Designing a nanobody against a DUF2188 domain

A helix that carries both charged and hydrophobic side chains sets a binder two tasks at once: covering the nonpolar surface, and leaving each nearby charge with either a polar partner or access to water. The site considered here, on a DUF2188 domain-containing protein from Xanthomonadaceae, consists mainly of such a helix and a neighbouring aromatic strand.

Target sequence: MAASTLRLIHNAGGWQLLDDGHPVFWFPERDKGLEIARLMADARNLNHGTATTVEAQNDDGIVETVAAFG

Starting nanobody (VHH): QVQLQESGGGLVQAGGSLRLSCTTSGRTSSISSVSWFRQAPGEEREFVGAIFREGGSTYYADSVKGRFTISRDNAKNTFYLQMNSLKTEDTAVYYCAAAVPIRGRPGGSRIYWGQGTQVTVSS

Predicted structure:
Amino acid sequence: MAASTLRLIHNAGGWQLLDDGHPVFWFPERDKGLEIARLMADARNLNHGTATTVEAQNDDGIVETVAAFG
Amino acid sequence: QVQLQESGGGLVQAGGSLRLSCTTSGRTSSISSVSWFRQAPGEEREFVGAIFREGGSTYYADSVKGRFTISRDNAKNTFYLQMNSLKTEDTAVYYCAAAVPIRGRPGGSRIYWGQGTQVTVSS
């Protein structure tokens, strides 16, 4: 199964969720974006065992892994 | 611990409407959000939309915006997915999921899934 990555980055005064690099949702608050990303990753792993990583920008602007499924 | 059960699925003609219910039980006061996902045969579960307890904000996938609405009835511990202007590509098993924050782990949540309800949209 191909791995997938969900990434949450600061953009346009809020938080942009990227699905393998493609913008899919924008959230005004980081915690809401992160919660949806975790749900998406869990669903992908639950369904077909697809390894899915959730990454997010931290306070220093560095993207780091915050959850992994699979 | 949280349990979820979907209901309200069925067969409907394209252009029609259907309302799904997600009844929650257990430690329901701990739920921070409820989400709807769907899965067509041979495909991954796809995010449909979510409602957050705090503020009642809702978010939707582009494919359903303007057609689907999520709401809740706190007295019944039930969340709804109202589906209007249904299309054959909306055919799927629909699941609800609840997120419960993990104590001592900011931004982390435990996820509970329902068993799913089939929605079939015929042309």

Numbering runs sequentially along each chain and follows no antibody scheme. Every structure and effect described is a computational prediction, not a measurement.

In the starting model, the nanobody's Ser32, Ser33 and Ser109 hydrogen-bond to target Glu35. Its framework residues Phe37 and Phe47 cover target Phe25, Ile36, Leu39, Met40 and Ala43, while its Trp113 hydrogen-bonds to target Asp42. Each round mutates the best nanobody so far, called the reference, and is judged against it.

1. F52L replaces a CDR2 phenylalanine that lies against target Lys32, Glu35 and Ile36. The predicted effect on binding is positive, and the variant becomes the reference. Leu52 keeps contact with target Lys32 and Ile36 but leaves Glu35. Nearby, the binder's Tyr59 reaches target Phe25, and its Phe47 parts from target Ile36. A smaller hydrophobic group may fit better beside the charged residues of the helix.

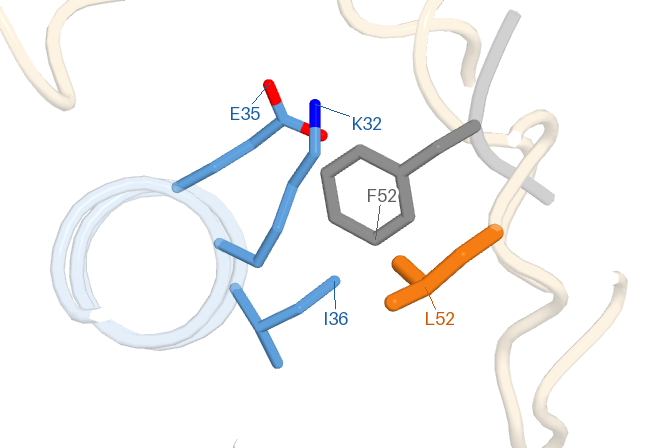
F52L beside target Lys32, Glu35 and Ile36, with the old side chain in gray, the new one in orange and target residues in blue. Dashes in these pictures mark polar contacts in a single prediction; only those that persist from model to model count as bonds in the text.

2. A97V enlarges an alanine at the base of CDR3 that only grazes target Leu39. In the prediction it seems to hurt binding badly, and it is discarded. The variant cannot be placed reliably on the target. A plausible inference is that a branched side chain has too little room here.

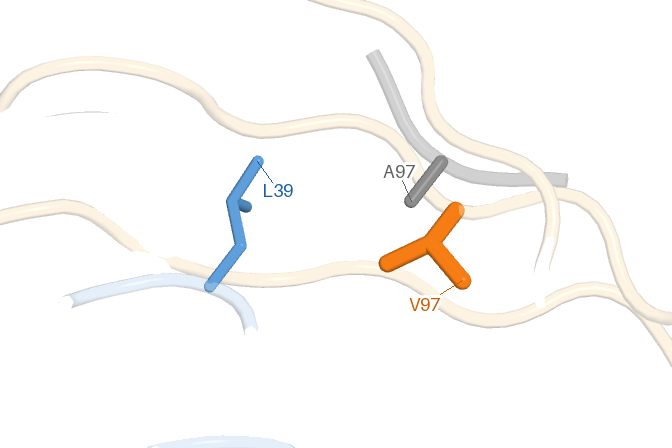
A97V beside target Leu39.

3. Y59I removes a CDR2 aromatic ring that rests against target Phe25 and Phe27. The variant is predicted to be a worse binder than the reference, so Tyr59 stays. Ile59 touches both phenylalanines and adds target Ile36, which the binder's Phe47 also regains. Despite these additions, a branched aliphatic group probably matches the aromatic strand less well than a flat ring does.

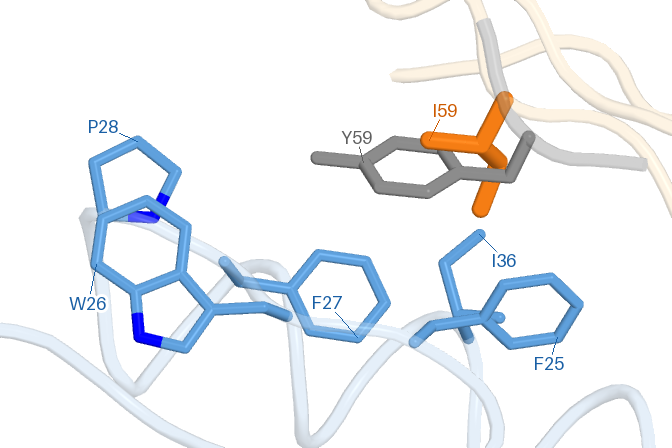
Y59I with target Phe25, Trp26, Phe27, Pro28 and Ile36.

4. Y59T puts a small polar residue in place of the same tyrosine, next to target Phe25 and Phe27. The computed effect on binding is strongly negative, and the reference stands. No dependable model of the complex emerges. Threonine lacks the ring and offers less nonpolar surface than isoleucine, which may explain the larger loss.

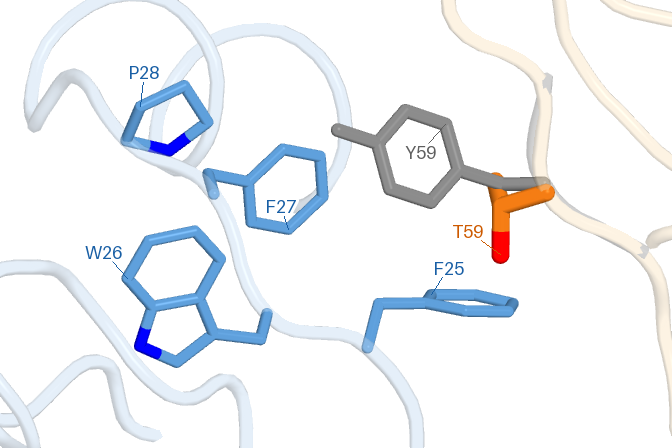
Y59T, superimposed on the reference pose, with target Phe25, Trp26, Phe27 and Pro28.

5. L52F and G107N are made together. Leu52 contacts target Lys32 and Ile36, while Gly107 in CDR3 skims target Asp31, Leu34, Glu35 and Arg38. The pair appears to weaken predicted binding greatly and is dropped. Phe52 recovers target Glu35, and Asn107 settles against target Leu34. The framework contacts also shift: the binder's Glu44 exchanges a hydrogen bond to target Thr50 for a salt bridge to target Arg44, and its Arg45 moves from target Leu46 to Asn47. Undoing round 1 probably explains part of the loss, and the asparagine may add to it by displacing the loop.

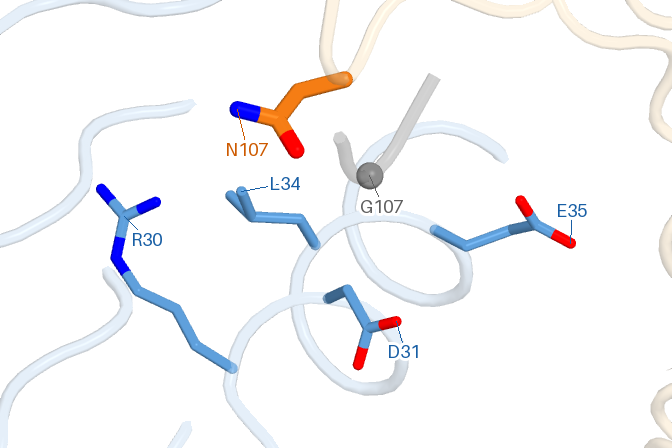
G107N with target Arg30, Asp31, Leu34 and Glu35.

6. P106H and G107A alter adjacent CDR3 residues. Both lightly touch target Asp31 and Leu34, and the glycine also brushes target Glu35 and Arg38. The variant is modelled as a far worse binder than the reference and is set aside. Its position on the target is uncertain. Proline restricts a backbone and glycine permits unusual turns, so either replacement could change the shape of the loop.

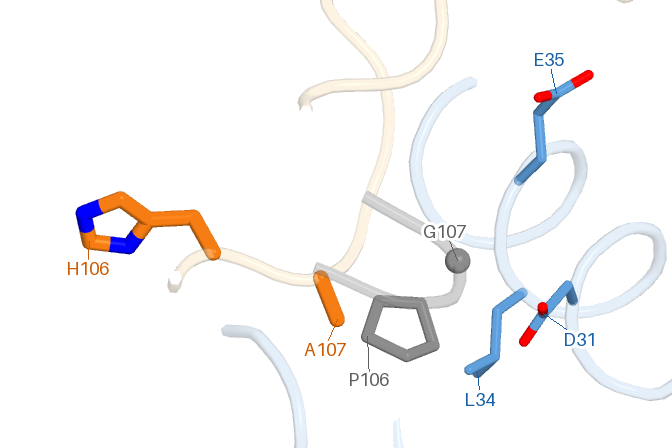
P106H and G107A, superimposed on the reference pose, with target Asp31, Leu34 and Glu35.

7. G108N adds an amide side chain to the next CDR3 glycine, which has only marginal contact with target Arg38. The expected effect on binding is positive, and Asn108 joins Leu52 in the reference. The asparagine lies against target Arg38 and hydrogen-bonds to it. An amide oxygen is a good acceptor for a guanidinium group, so the gain likely comes from giving this arginine a partner.

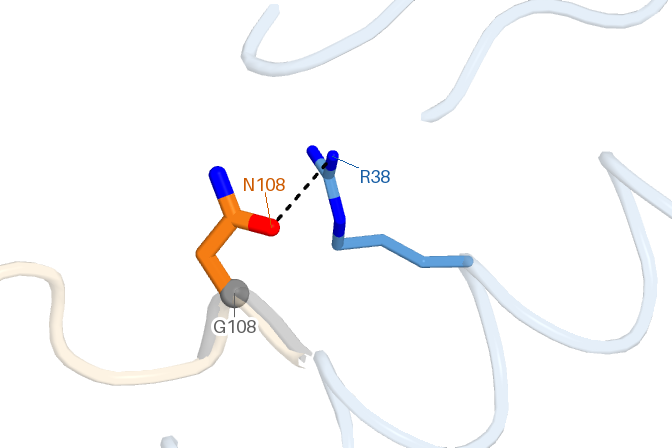
G108N beside target Arg38.

8. S32T and G107E change a CDR1 serine that hydrogen-bonds to target Glu35 and the glycine that skims target Asp31, Leu34, Glu35 and Arg38. Together they seem to damage predicted binding severely, and neither is kept. The calculation finds no convincing pose. Glu107 would bring a negative charge near target Asp31 and Glu35, and the methyl group of Thr32 could misalign its hydroxyl, but these possibilities cannot be separated.

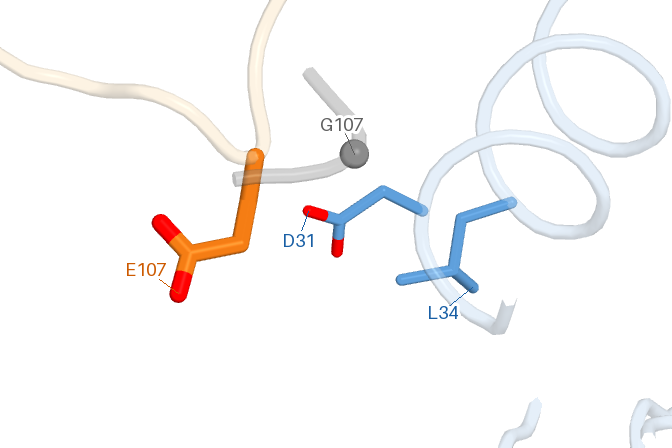
G107E, superimposed on the reference pose, with target Asp31 and Leu34.

9. S35W places the largest side chain at a CDR1 serine that just reaches target Ile36 and Leu39. The variant is expected to bind far less well than the reference, which keeps Ser35. Its contacts cannot be assigned with confidence. The indole probably needs more space than exists between the nanobody and the helix, since a light contact need not imply an empty pocket.

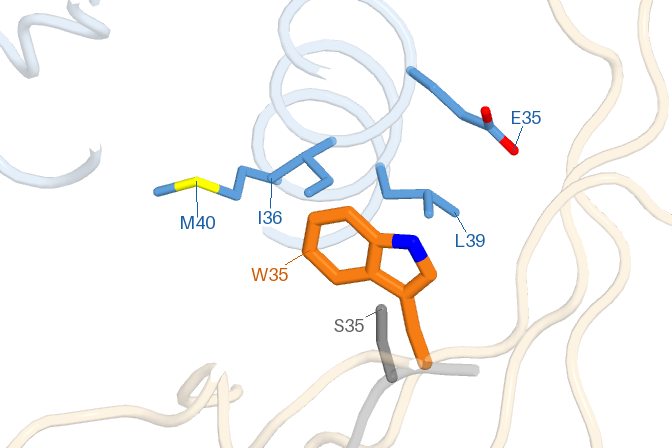
S35W with target Glu35, Ile36, Leu39 and Met40.

10. P106R and G107E introduce opposite charges where proline and glycine graze the helix around target Asp31 and Leu34. The modelled effect on binding is strongly negative, and the reference is unchanged. Arg106 forms a salt bridge with target Asp31, and Glu107 rests on target Leu34. These contacts presumably fail to repay the cost of altering the loop backbone or of placing a carboxylate near the target's acidic residues.

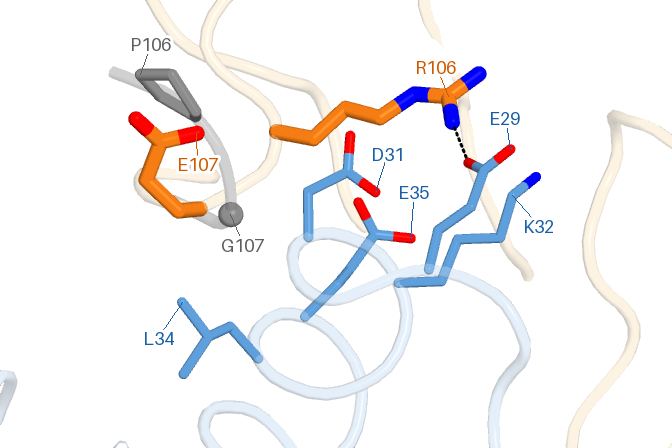
P106R and G107E with target Glu29, Asp31, Lys32, Leu34 and Glu35.

11. S33N and G55S change a CDR1 serine that hydrogen-bonds to target Glu35 and a CDR2 glycine with no consistent target contact. The pair seems to help predicted binding, and both mutations enter the reference. Asn33 lies against target Ile36 in place of the bond to Glu35, while Ser55 still makes no lasting contact. The binder's Ala99 and Ser109 also let go of target Glu35, its Trp113 regains the hydrogen bond to target Asp42 seen at the start, and its Glu54 no longer sits near the like charge of target Glu29. A small resettling of the interface may underlie the gain, which cannot be assigned to either mutation alone.

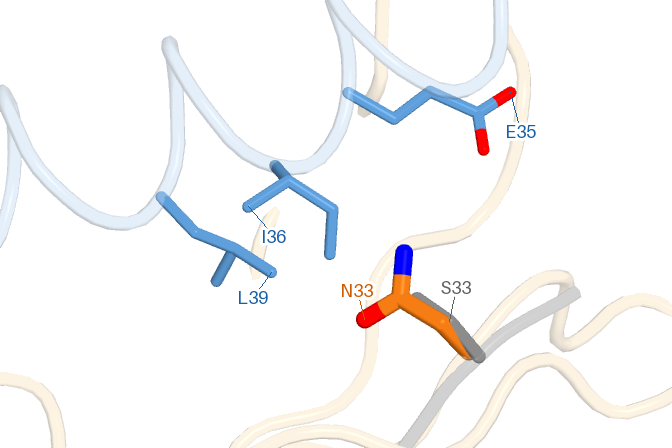
S33N with target Glu35, Ile36 and Leu39.

12. I111T makes a CDR3 residue smaller and more polar where it lies across target Arg38, Leu39 and Asp42. The variant is predicted to be about as good a binder as the reference, and Ile111 is retained. Thr111 touches only target Leu39, and the binder's Trp113 loses its bond to target Asp42. This suggests that the leucine contact is enough here, and that the tryptophan's hydrogen bond is not decisive by itself.

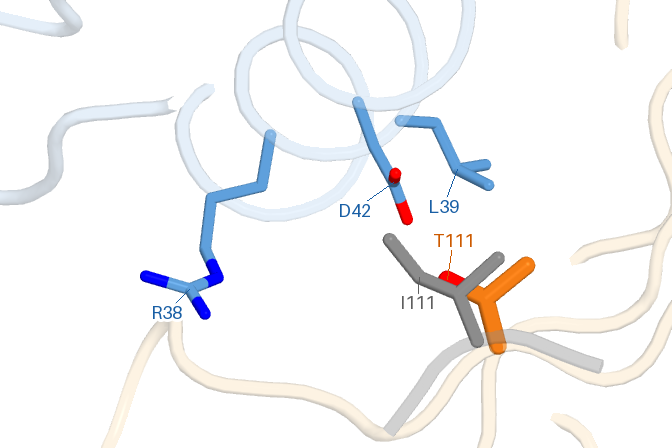
I111T with target Arg38, Leu39 and Asp42.

13. Y59L substitutes leucine for the tyrosine that meets target Phe25 and Phe27. The predicted effect on binding is strongly negative, so the tyrosine remains. Leu59 contacts both rings and target Ile36. The binder's Asn33 turns from target Ile36 to a hydrogen bond with Glu35, and its Gly107 gains a backbone bond to that same glutamate. Meanwhile its Leu52 loses target Lys32, and its Trp113 loses the bond to target Asp42. With isoleucine, threonine and leucine all falling short, tyrosine's aromatic shape probably matters more than hydrophobicity alone.

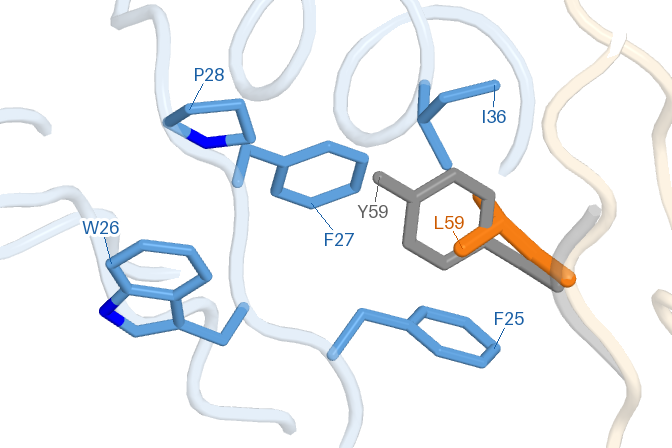
Y59L with target Phe25, Trp26, Phe27, Pro28 and Ile36.

14. L52K puts a positive charge at the CDR2 leucine, which now rests against target Lys32. It appears very harmful to computed binding and is not adopted. No trustworthy pose is obtained. Repulsion between the lysines is a likely cause, consistent with uncharged leucine and phenylalanine both being accommodated at this position.

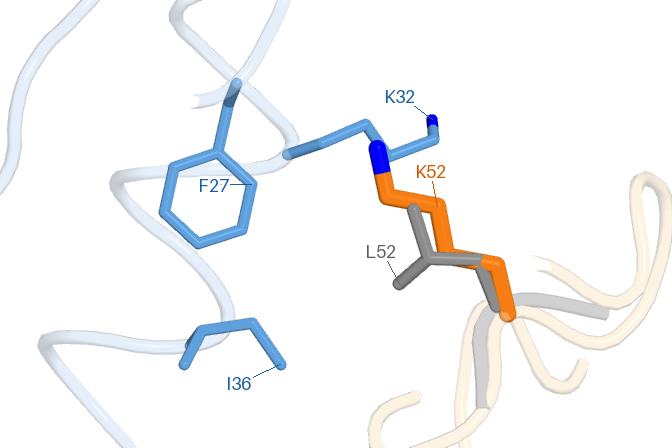
L52K, superimposed on the reference pose, with target Phe27, Lys32 and Ile36.

15. S32Y replaces the CDR1 serine that hydrogen-bonds to target Glu35. The variant is computed to be a much poorer binder than the reference, so Ser32 stays. The modelled complex is too uncertain to read. Tyrosine also has a hydroxyl, but carries it at the far end of a bulky ring, probably too far out to serve the same carboxylate.

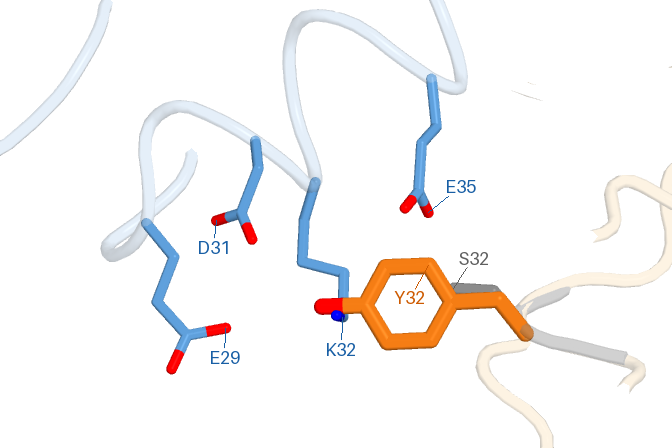
S32Y, superimposed on the reference pose, with target Glu29, Asp31, Lys32 and Glu35.

16. N33S and G107T restore serine where Asn33 touches target Ile36 and add a branched side chain where Gly107 skims target Asp31, Leu34, Glu35 and Arg38. The expected effect on binding is sharply negative, and both are discarded. The binder's Ser33, Ala99 and Ser109 return to target Glu35. Thr107 lies against target Asp31 and Leu34 and makes a backbone hydrogen bond to target Arg38, but the binder's Trp113 loses its contacts with target Asp42 and Leu46. Either mutation could be responsible, although the result resembles every other replacement of Gly107.

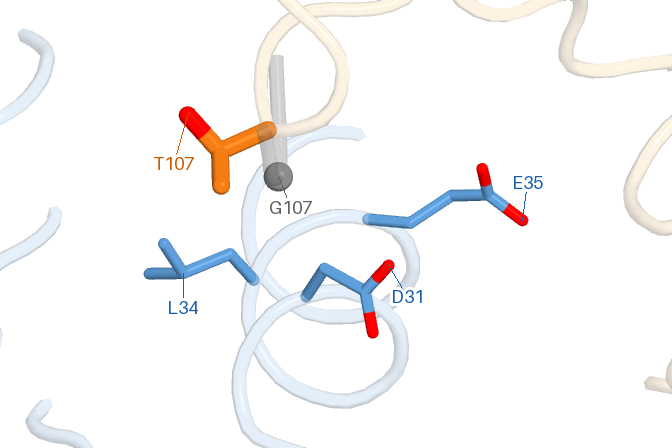
G107T with target Asp31, Leu34 and Glu35.

17. S32H and N33Y install rings at neighbouring CDR1 positions, where serine bonds to target Glu35 and asparagine touches target Ile36. In the model they seem to hurt binding greatly, and the reference holds. The variant has no well-defined placement. Crowding against the helix is a reasonable guess, and round 15 suggests that a ring at position 32 could be enough to cause it.

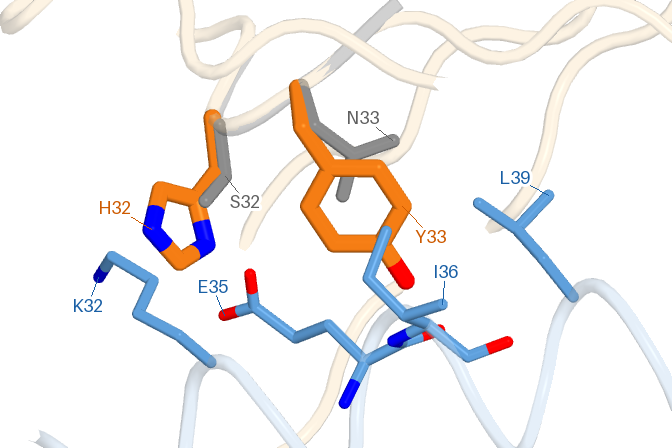
S32H and N33Y, superimposed on the reference pose, with target Lys32, Glu35, Ile36 and Leu39.

18. N108G removes the CDR3 amide that hydrogen-bonds to target Arg38. The variant is predicted to be a far worse binder than the reference, so Asn108 is kept. Gly108 scarcely reaches the arginine. The binder's Asn33 also leaves target Ile36, while its Ser32 gains a hydrogen bond to target Lys32. This reversal agrees with round 7 and strengthens the inference that pairing with the arginine matters.

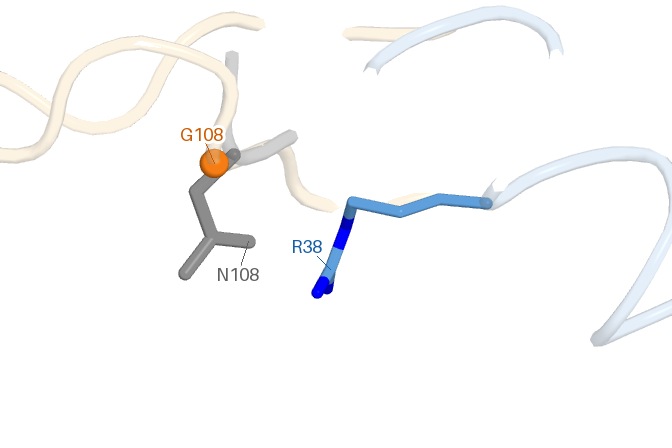
N108G beside target Arg38.

19. A99V enlarges a CDR3 alanine in slight contact with target Leu39. The computed effect on binding is strongly negative, and Ala99 stays. Val99 has no consistent contact with the target, and the binder's Glu44 loses its hydrogen bond to the backbone of target Thr50. The added bulk may disturb how the nanobody sits, but the contacts do not explain so large a loss.

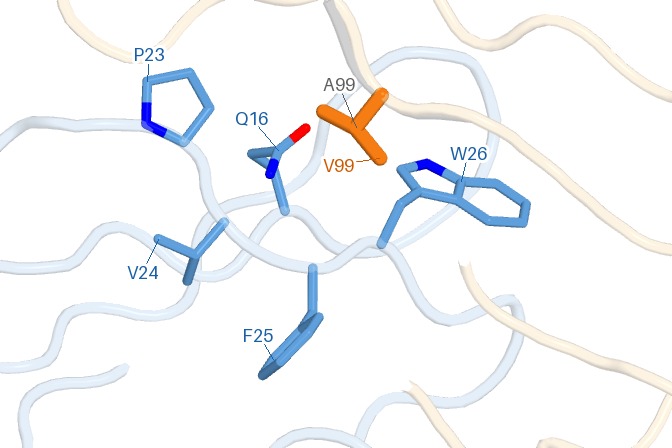
A99V, with the earlier binder superimposed on the variant's pose, and target Gln16, Pro23, Val24, Phe25 and Trp26.

The best design overall is the reference established in round 11, carrying S33N, F52L, G55S and G108N. It is predicted to bind far better than the starting nanobody, and its interface is modelled with confidence.

Final nanobody: QVQLQESGGGLVQAGGSLRLSCTTSGRTSSISNVSWFRQAPGEEREFVGAILRESGSTYYADSVKGRFTISRDNAKNTFYLQMNSLKTEDTAVYYCAAAVPIRGRPGNSRIYWGQGTQVTVSS

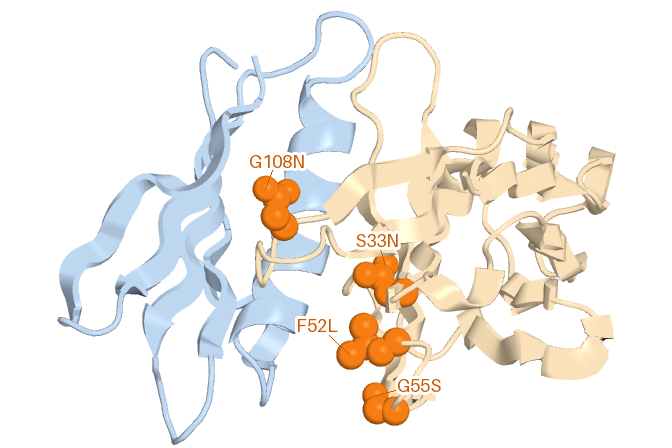
The final complex, with the target in pale blue, the nanobody in pale orange and side chains that differ from the start as orange spheres.

Against this target, the predictions favor a hydrophobic binder face bordered by compact polar side chains. In the framework, Phe37 and Phe47 cover target Phe25, Leu39, Met40 and Ala43, Arg45 and Trp113 lie against target Ala43 and Leu46, and Glu44 bonds to target Thr50. These binder positions are never mutated, so their importance rests on the modelled contacts alone.

In the binder's loops, the predictions favor tyrosine at 59 against target Phe25 and Phe27, a medium-sized uncharged leucine at 52 beside target Lys32, a small hydrogen-bonding serine at 32 for target Glu35, and asparagine at 108 for target Arg38. The binder's Asn33 and Ser55 are supported only as a pair, and position 111 accepts either isoleucine or threonine over target Leu39.

The predictions disfavor added bulk at the binder's Ser32, Ser35, Ala97 and Ala99, lysine at 52, and loss of the ring at 59. They also favor leaving its Pro106 and Gly107 intact, although these are only ever changed in double mutants. Apart from position 108, enlarging a residue that lightly touches this target goes with much weaker predicted binding, even when new contacts appear.